Target, a copper(I)-binding protein from Sphingomonadaceae (possibly one domain of it): MRFPITAAIASIALFACSSAEEAAPLETVENAWVRLPAVDGRPAAAYFMLNGGEAGDTLLAVDSERVATIELHETTMEDGVMRMRPIMSADVPAGETVAFEPGGRHAMLFGIDPEITPGTSVSLNFRFDSGRDVSVDAVTIAAGGDAPFEAAQPE

Starting design, an 87-residue minibinder: MTEEELKRYKSRIIILIMEGFDQLKLGEDEITVKFHVPSDDEEVHRIIYRHTKRQLRIFRKLARKKGYNYRASVEREGNDYFVYLRR

Co-folded model of the target and the binder:
Amino acid sequence: MRFPITAAIASIALFACSSAEEAAPLETVENAWVRLPAVDGRPAAAYFMLNGGEAGDTLLAVDSERVATIELHETTMEDGVMRMRPIMSADVPAGETVAFEPGGRHAMLFGIDPEITPGTSVSLNFRFDSGRDVSVDAVTIAAGGDAPFEAAQPE
Amino acid sequence: MTEEELKRYKSRIIILIMEGFDQLKLGEDEITVKFHVPSDDEEVHRIIYRHTKRQLRIFRKLARKKGYNYRASVEREGNDYFVYLRR
């Protein structure tokens, strides 16, 4: 009975350490998905969330072995008028999350492998100005399909 | 305009129209999609116009399969194109 207190003290110490780990770090790239073209040989669009982490970063390029060429674009809307322009990069400030979503920024995928079917995945590699390379598997969605991930809740 | 440049414009038109229909689905009553094709070649403009109308047909059909009956039209003014999408 002289050591049951020692076991309780060790449990208390583990609780204190556990508190420091309740906030899991975000992945650099989350919720990646690709909307496949309605007609083979047409472009696809990729969407995703970028997390800047502690230091921030800048996305320079996306590529894939299943896609011939990928370009970054930004769609803007002013007074109900939508326009699209190419962009060379996307900044992701420290501590922030930047969305690539329909009606905003996206990656345009030229020459996507036509054998990819909806519901399978395609690997995308993200290259950052810091020198990081991050690969993720993107979910593929049929043309006309809905985004498979929810946007931030209003409220 | 080179054949490669033309392919690039055609691809941008597809994605821009697709995302325009996304805005209607998200609750907008109407959207104007605008793009510019910097060419003096009327054959390029005929190709672009035909391509644009084809994309509107495709995406309207996809929307109808999900129960949405959207209206769409395209107008050209010089090198500018205006695609009108509405509920």

The site is a face of target strands and loops, with a methionine-rich patch (M77, M82, M84, M108), a polar cluster (Y47, T75, H106) and charged residues including R35, R42 and D146. The binder lays its first helix across this face and pairs its first strand with the target's backbone at G80 and M82. All structures and outcomes here come from a prediction model, and real binding may differ. Changes are always in the binder, and each trial is compared with the baseline, the best design so far.

Trial 1 is R12S with L16N. This variant's affinity probably sinks below the baseline. Binder R12 lies against target M84 and M108, which serine only grazes. Binder L16 covers M82 and M84, while asparagine keeps only M84. Both changes put small polar groups on the methionine patch, so lost nonpolar contact is a likely cause.

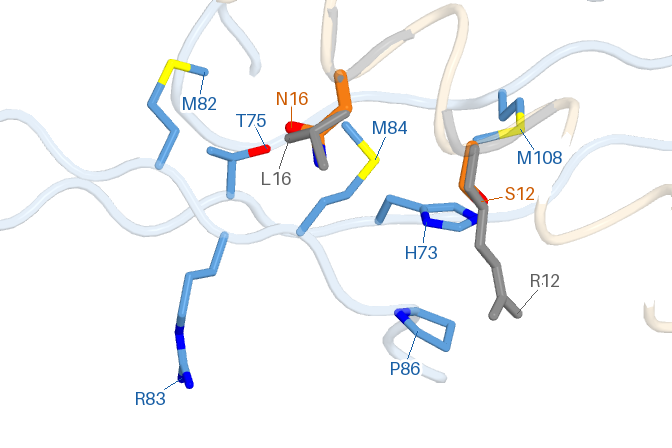
R12S and L16N near target M82, M84 and M108, with old side chains in gray, new ones in orange and target residues in blue. Each close-up shows one of several predicted models, with close polar atoms joined by dashes; some don't hold up in repeat predictions, and the text doesn't count them.

Trial 2 makes R12L and K34W, and the binder is predicted to bind far more weakly. The model no longer places it reliably, so there are no new contacts to read. At stake are the packing of R12 on target M84 and M108 and the strand pairing of K34 with target M82. Either change could be responsible.

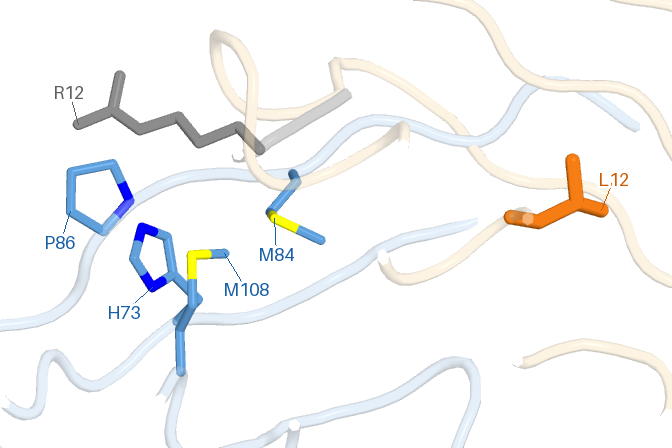
R12L, with the variant laid onto the earlier design's pose, near target H73, M84 and M108.

Trial 3, E19Q, is likely looser than the baseline. Binder E19, in the first helix, hydrogen-bonds to target Y47, T75, H106 and the G103 backbone. Here glutamine keeps only T75 and H106, and binder D22 also loses its salt bridge to target R35 and its contact with P102. The thinner polar network plausibly explains the drop.

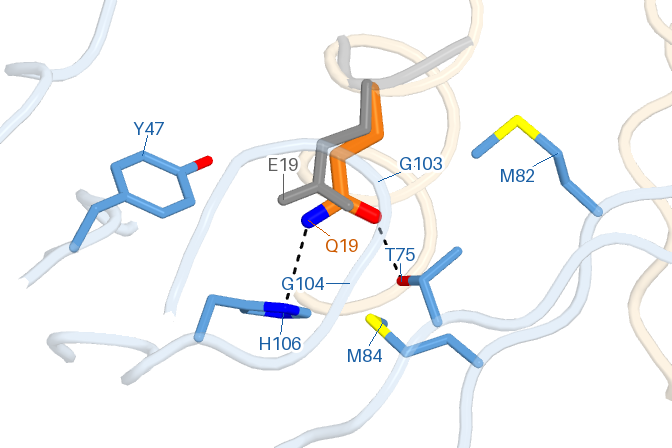
E19Q among target Y47, T75, G103 and H106.

If R8Q and D22E are made, as in trial 4, the binder is expected to bind about equally well. Position 8 only brushes target E71 with either side chain. E22 keeps the salt bridge to target R35 and the contact with P102, suggesting room for either acid. Neither change is kept.

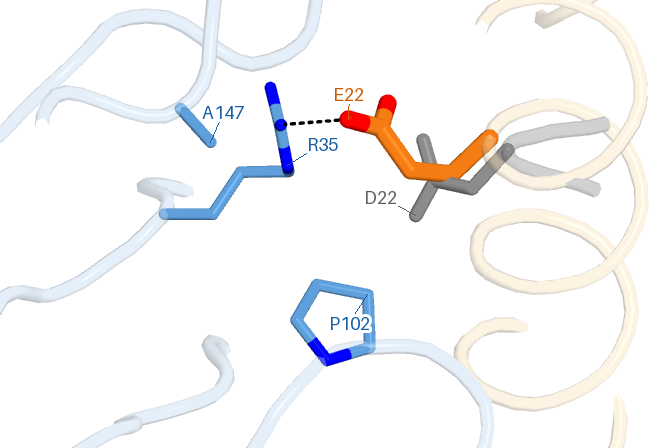
D22E beside target R35 and P102.

Trial 5 introduces S11D and gives a predicted improvement in binding. Aspartate sits against target P43 and F110 just as serine does, and binder R12 loses contact with M84, so the contacts do not explain the gain. A negative charge near target R42 may help, though no salt bridge appears. S11D enters the baseline.

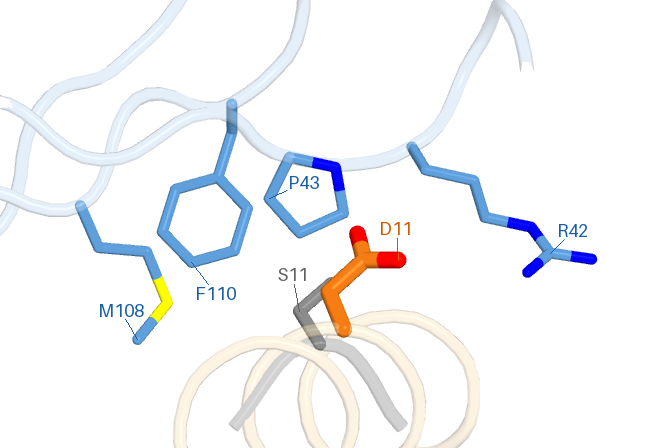
S11D near target R42, P43 and F110.

Trial 6, I58Y, underperforms the baseline in the prediction. In the second helix, I58 just reaches target A38 and V39, while tyrosine rests on A38. Binder K7 and K66 gain hydrogen bonds to the backbone of target G41 and G144, but binder L62 leaves A143. The larger ring may shift how the helix sits.

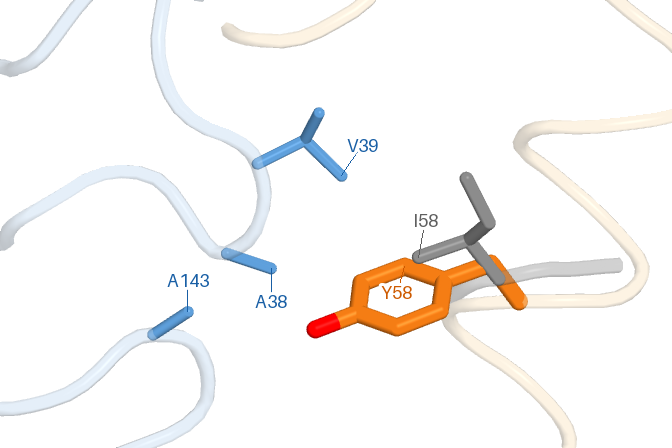
I58Y near target A38, V39 and A143.

Trial 7 pairs R8P with I58T, and affinity probably falls. In the current baseline, binder R8 forms a salt bridge with target E71 and lies against F110. Proline holds neither contact and may disturb the first helix, since it lacks a backbone NH. T58 merely skims target A38. The two effects cannot be separated.

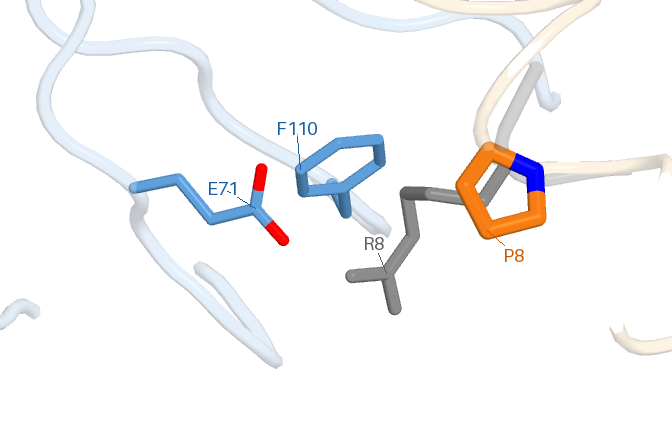
R8P near target E71 and F110.

Following R12E and V37I in trial 8, modelled binding is about as strong as before. Binder R12 now bridges to target E71 and touches M108. Glutamate gives up the bridge but packs against H73, M84 and M108, which suggests that reach matters more here than positive charge. Loop position 37 makes no lasting target contact either way. The baseline stands.

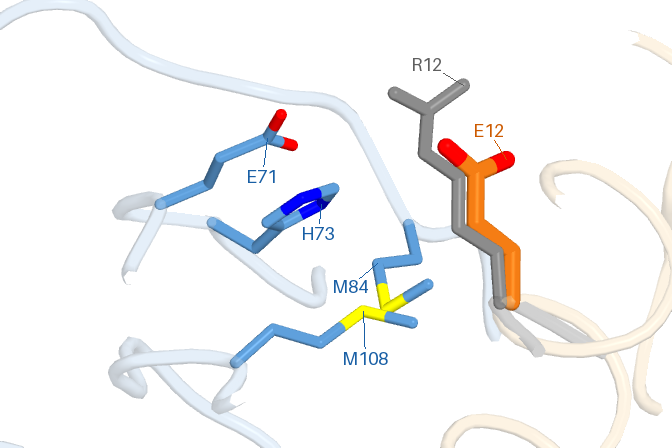
R12E among target E71, H73, M84 and M108.

Trial 9, E19R, is likely far looser than the baseline. Arginine still hydrogen-bonds to target Y47, T75 and H106, and exchanges the G103 backbone bond for bonds to E101 and G104. Binder Q23 loses its bond to the P102 backbone. These contacts hardly account for so large a fall, but a long, positive side chain may fit the cluster poorly.

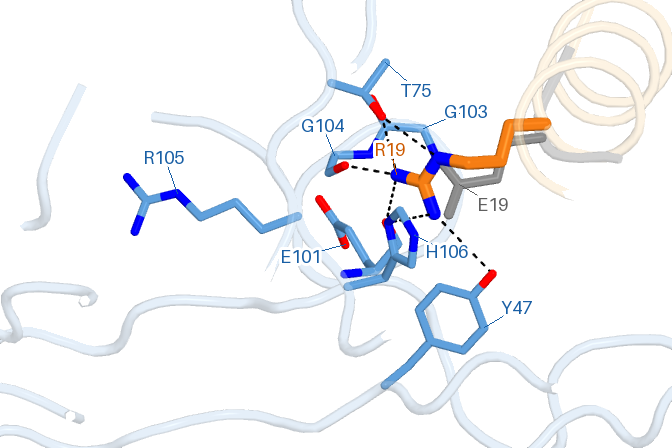
E19R among target Y47, T75, E101, G104 and H106.

With M18E and I31L, trial 10 is expected to bind the target better. Binder M18 simply leans on target R35. Glutamate keeps that contact and adds a salt bridge to R35 and a hydrogen bond to the G144 backbone. In the first strand, L31 covers target M77 and M82 as isoleucine does. The new charge pair is a plausible contributor, though untested alone. Both changes carry forward.

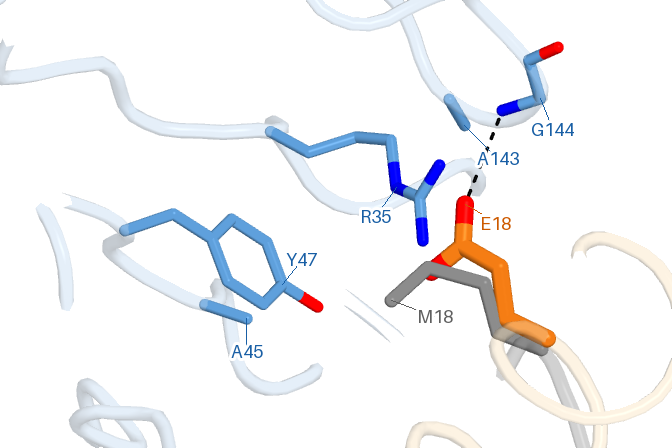
M18E near target R35 and G144.

Trial 11 introduces Q23M and V33L, with no clear shift in predicted binding. Methionine settles against target P102 and G103, which glutamine only brushes, and L33 touches target M82 as valine does. Binder E18 loses its bond to G144. Any gains and losses seem small or balanced, and neither change is kept.

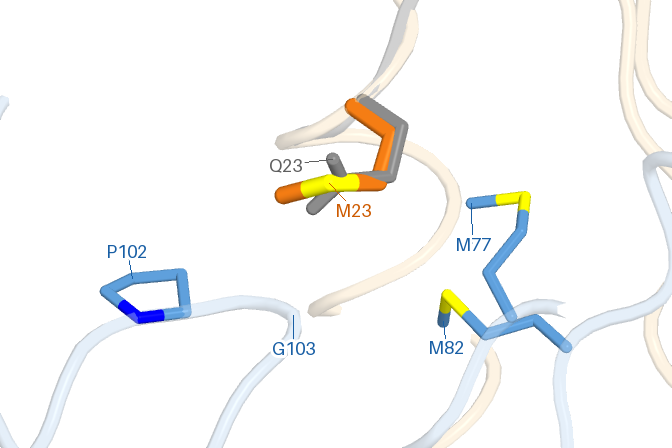
Q23M near target M82, P102 and G103.

Trial 12, I15R with E18R, is computed to fall far short of the baseline. Binder I15 nests among target P43, A45, M84, H106 and M108. Arginine loses P43 and brings a charge into this largely nonpolar pocket. It hydrogen-bonds to Y47 and H106, while binder E19 loses its own bond to Y47. R18 replaces the salt bridge to target R35 with a meeting of positive charges. Both changes could be costly.

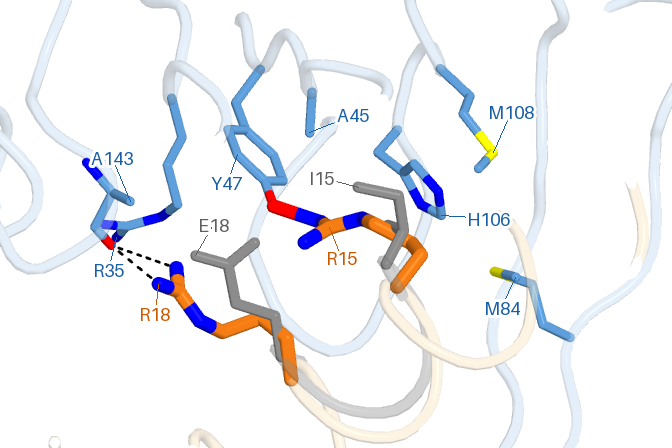
I15R and E18R near target R35, Y47, M84, H106 and M108.

Trial 13 combines D22T and L31T, and affinity probably drops well below the baseline. T22 offers target R35 only a hydrogen bond in place of a salt bridge. T31 keeps target M82 but loses M77, and binder E18 and E19 lose their bonds to the target backbone. Weaker charge pairing and reduced methionine cover may both contribute.

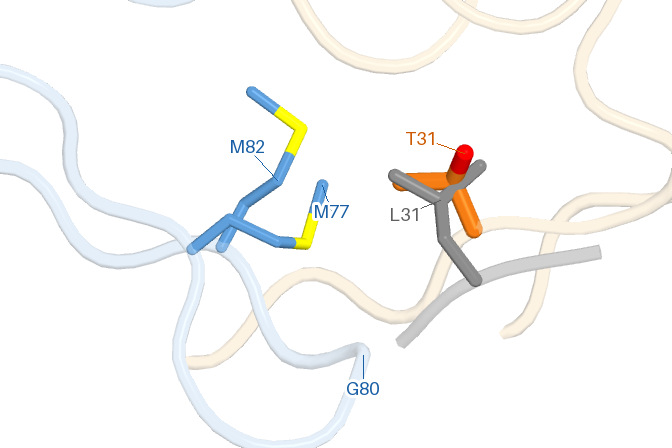
L31T near target M77, G80 and M82.

Following I14T in trial 14, the binder is predicted to hold about as strongly as before. Binder I14 lies against target R42, which the shorter threonine hardly reaches. Binder H51 picks up contact with R42, perhaps compensating. The baseline keeps I14.

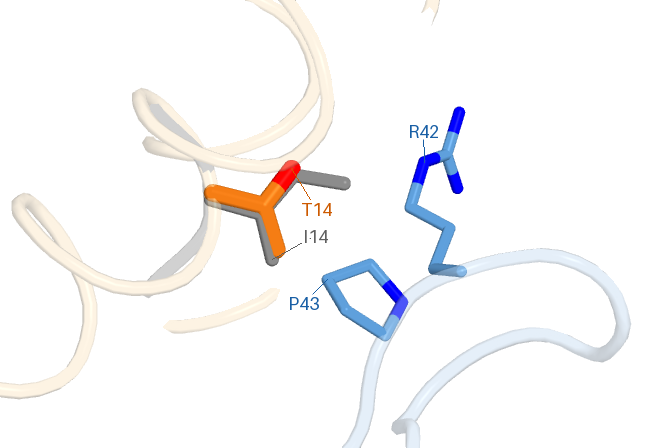
I14T beside target R42 and P43.

Trial 15, Q23K with K25Y, is likely on par with the baseline. Lysine at 23 lies along target M77, M82 and G103, making closer contact than glutamine. Tyrosine at 25 trades a salt bridge with target D146 for a hydrogen bond. The effects may offset each other, and neither change is kept.

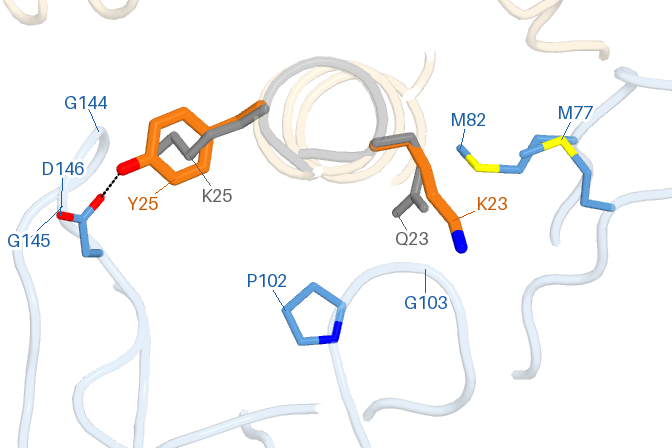
Q23K and K25Y near target M77, M82, G103 and D146.

If E19Q and E28F are made together, as in trial 16, the binder is expected to bind better. Binder loop residue E28 has no lasting target contact, whereas phenylalanine packs against M77, a good partner for an aromatic ring. Unlike in trial 3, Q19 keeps the bonds to target Y47, T75, H106 and the G103 backbone. Because E19Q alone scores as a loss on the starting design, F28 is an appealing explanation, but the background has changed too and neither change is isolated here. Both enter the baseline.

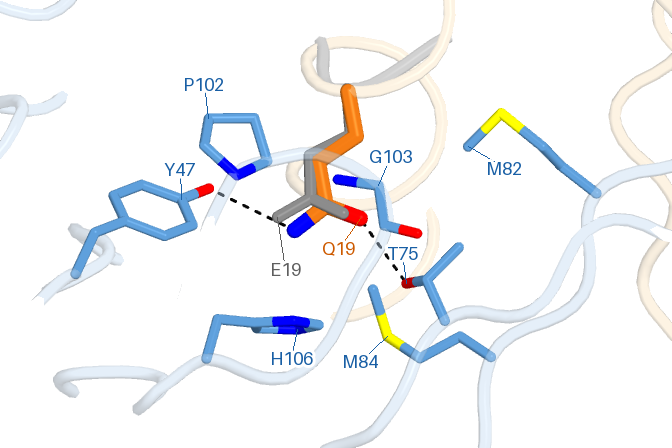
E19Q among target Y47, T75, G103 and H106.

Trial 17 introduces Q23M and Q55E, and predicted binding barely moves. Methionine exchanges the hydrogen bond from Q23 to the target P102 backbone for packing on P102 and G103. In the second helix, E55 forms a salt bridge with target R42, which glutamine only grazes. The added charge pair brings no evident net gain, and the baseline stands.

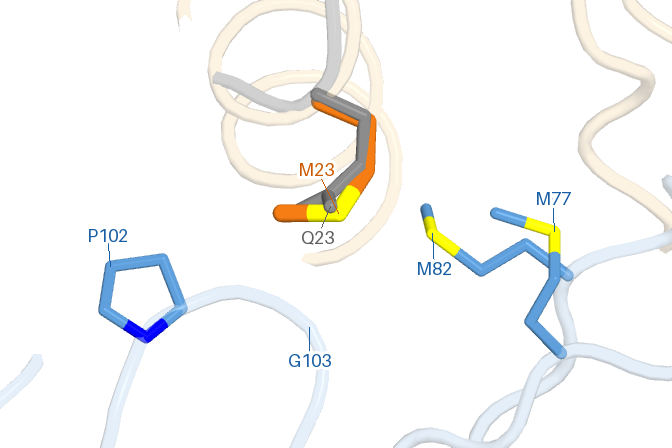
Q23M near target P102 and G103.

The best design overall comes from trial 16 and carries S11D, M18E, E19Q, E28F and I31L. It is predicted to bind far better than the start, with a confidently modelled interface.

Final design: MTEEELKRYKDRIIILIEQGFDQLKLGFDELTVKFHVPSDDEEVHRIIYRHTKRQLRIFRKLARKKGYNYRASVEREGNDYFVYLRR

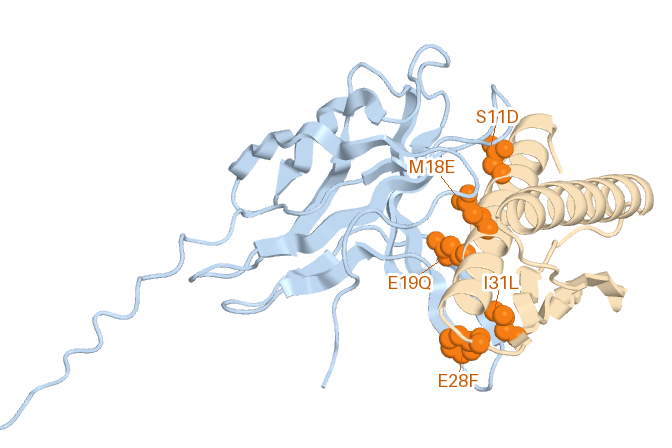
The whole final complex, with the target in pale blue, the binder in pale orange and side chains that differ from the start as orange spheres.

For this target, the predictions favor nonpolar cover on the methionine patch: binder I15 and L16 at M84, L31 at M77 and M82, and F28 at M77. Position 12 seems to need enough reach to touch M108, with either charge tolerated. The backbone of binder residues 32 and 34 pairs with the target strand. The favored polar contacts are acids at binder 18 and 22 facing target R35, and a glutamate or glutamine at 19 that keeps its full network with Y47, T75, H106 and G103. Aspartate is preferred to serine at 11. Positions 14, 23, 25 and 55 appear more forgiving.

The predictions disfavor arginine at 19 and tyrosine at 58. From combined changes, they also caution against arginine at 15 or 18, small polar residues on the methionines, losing the acid at 22, proline at 8, and leucine at 12 together with tryptophan at 34. Extra contacts alone do not reliably raise predicted affinity.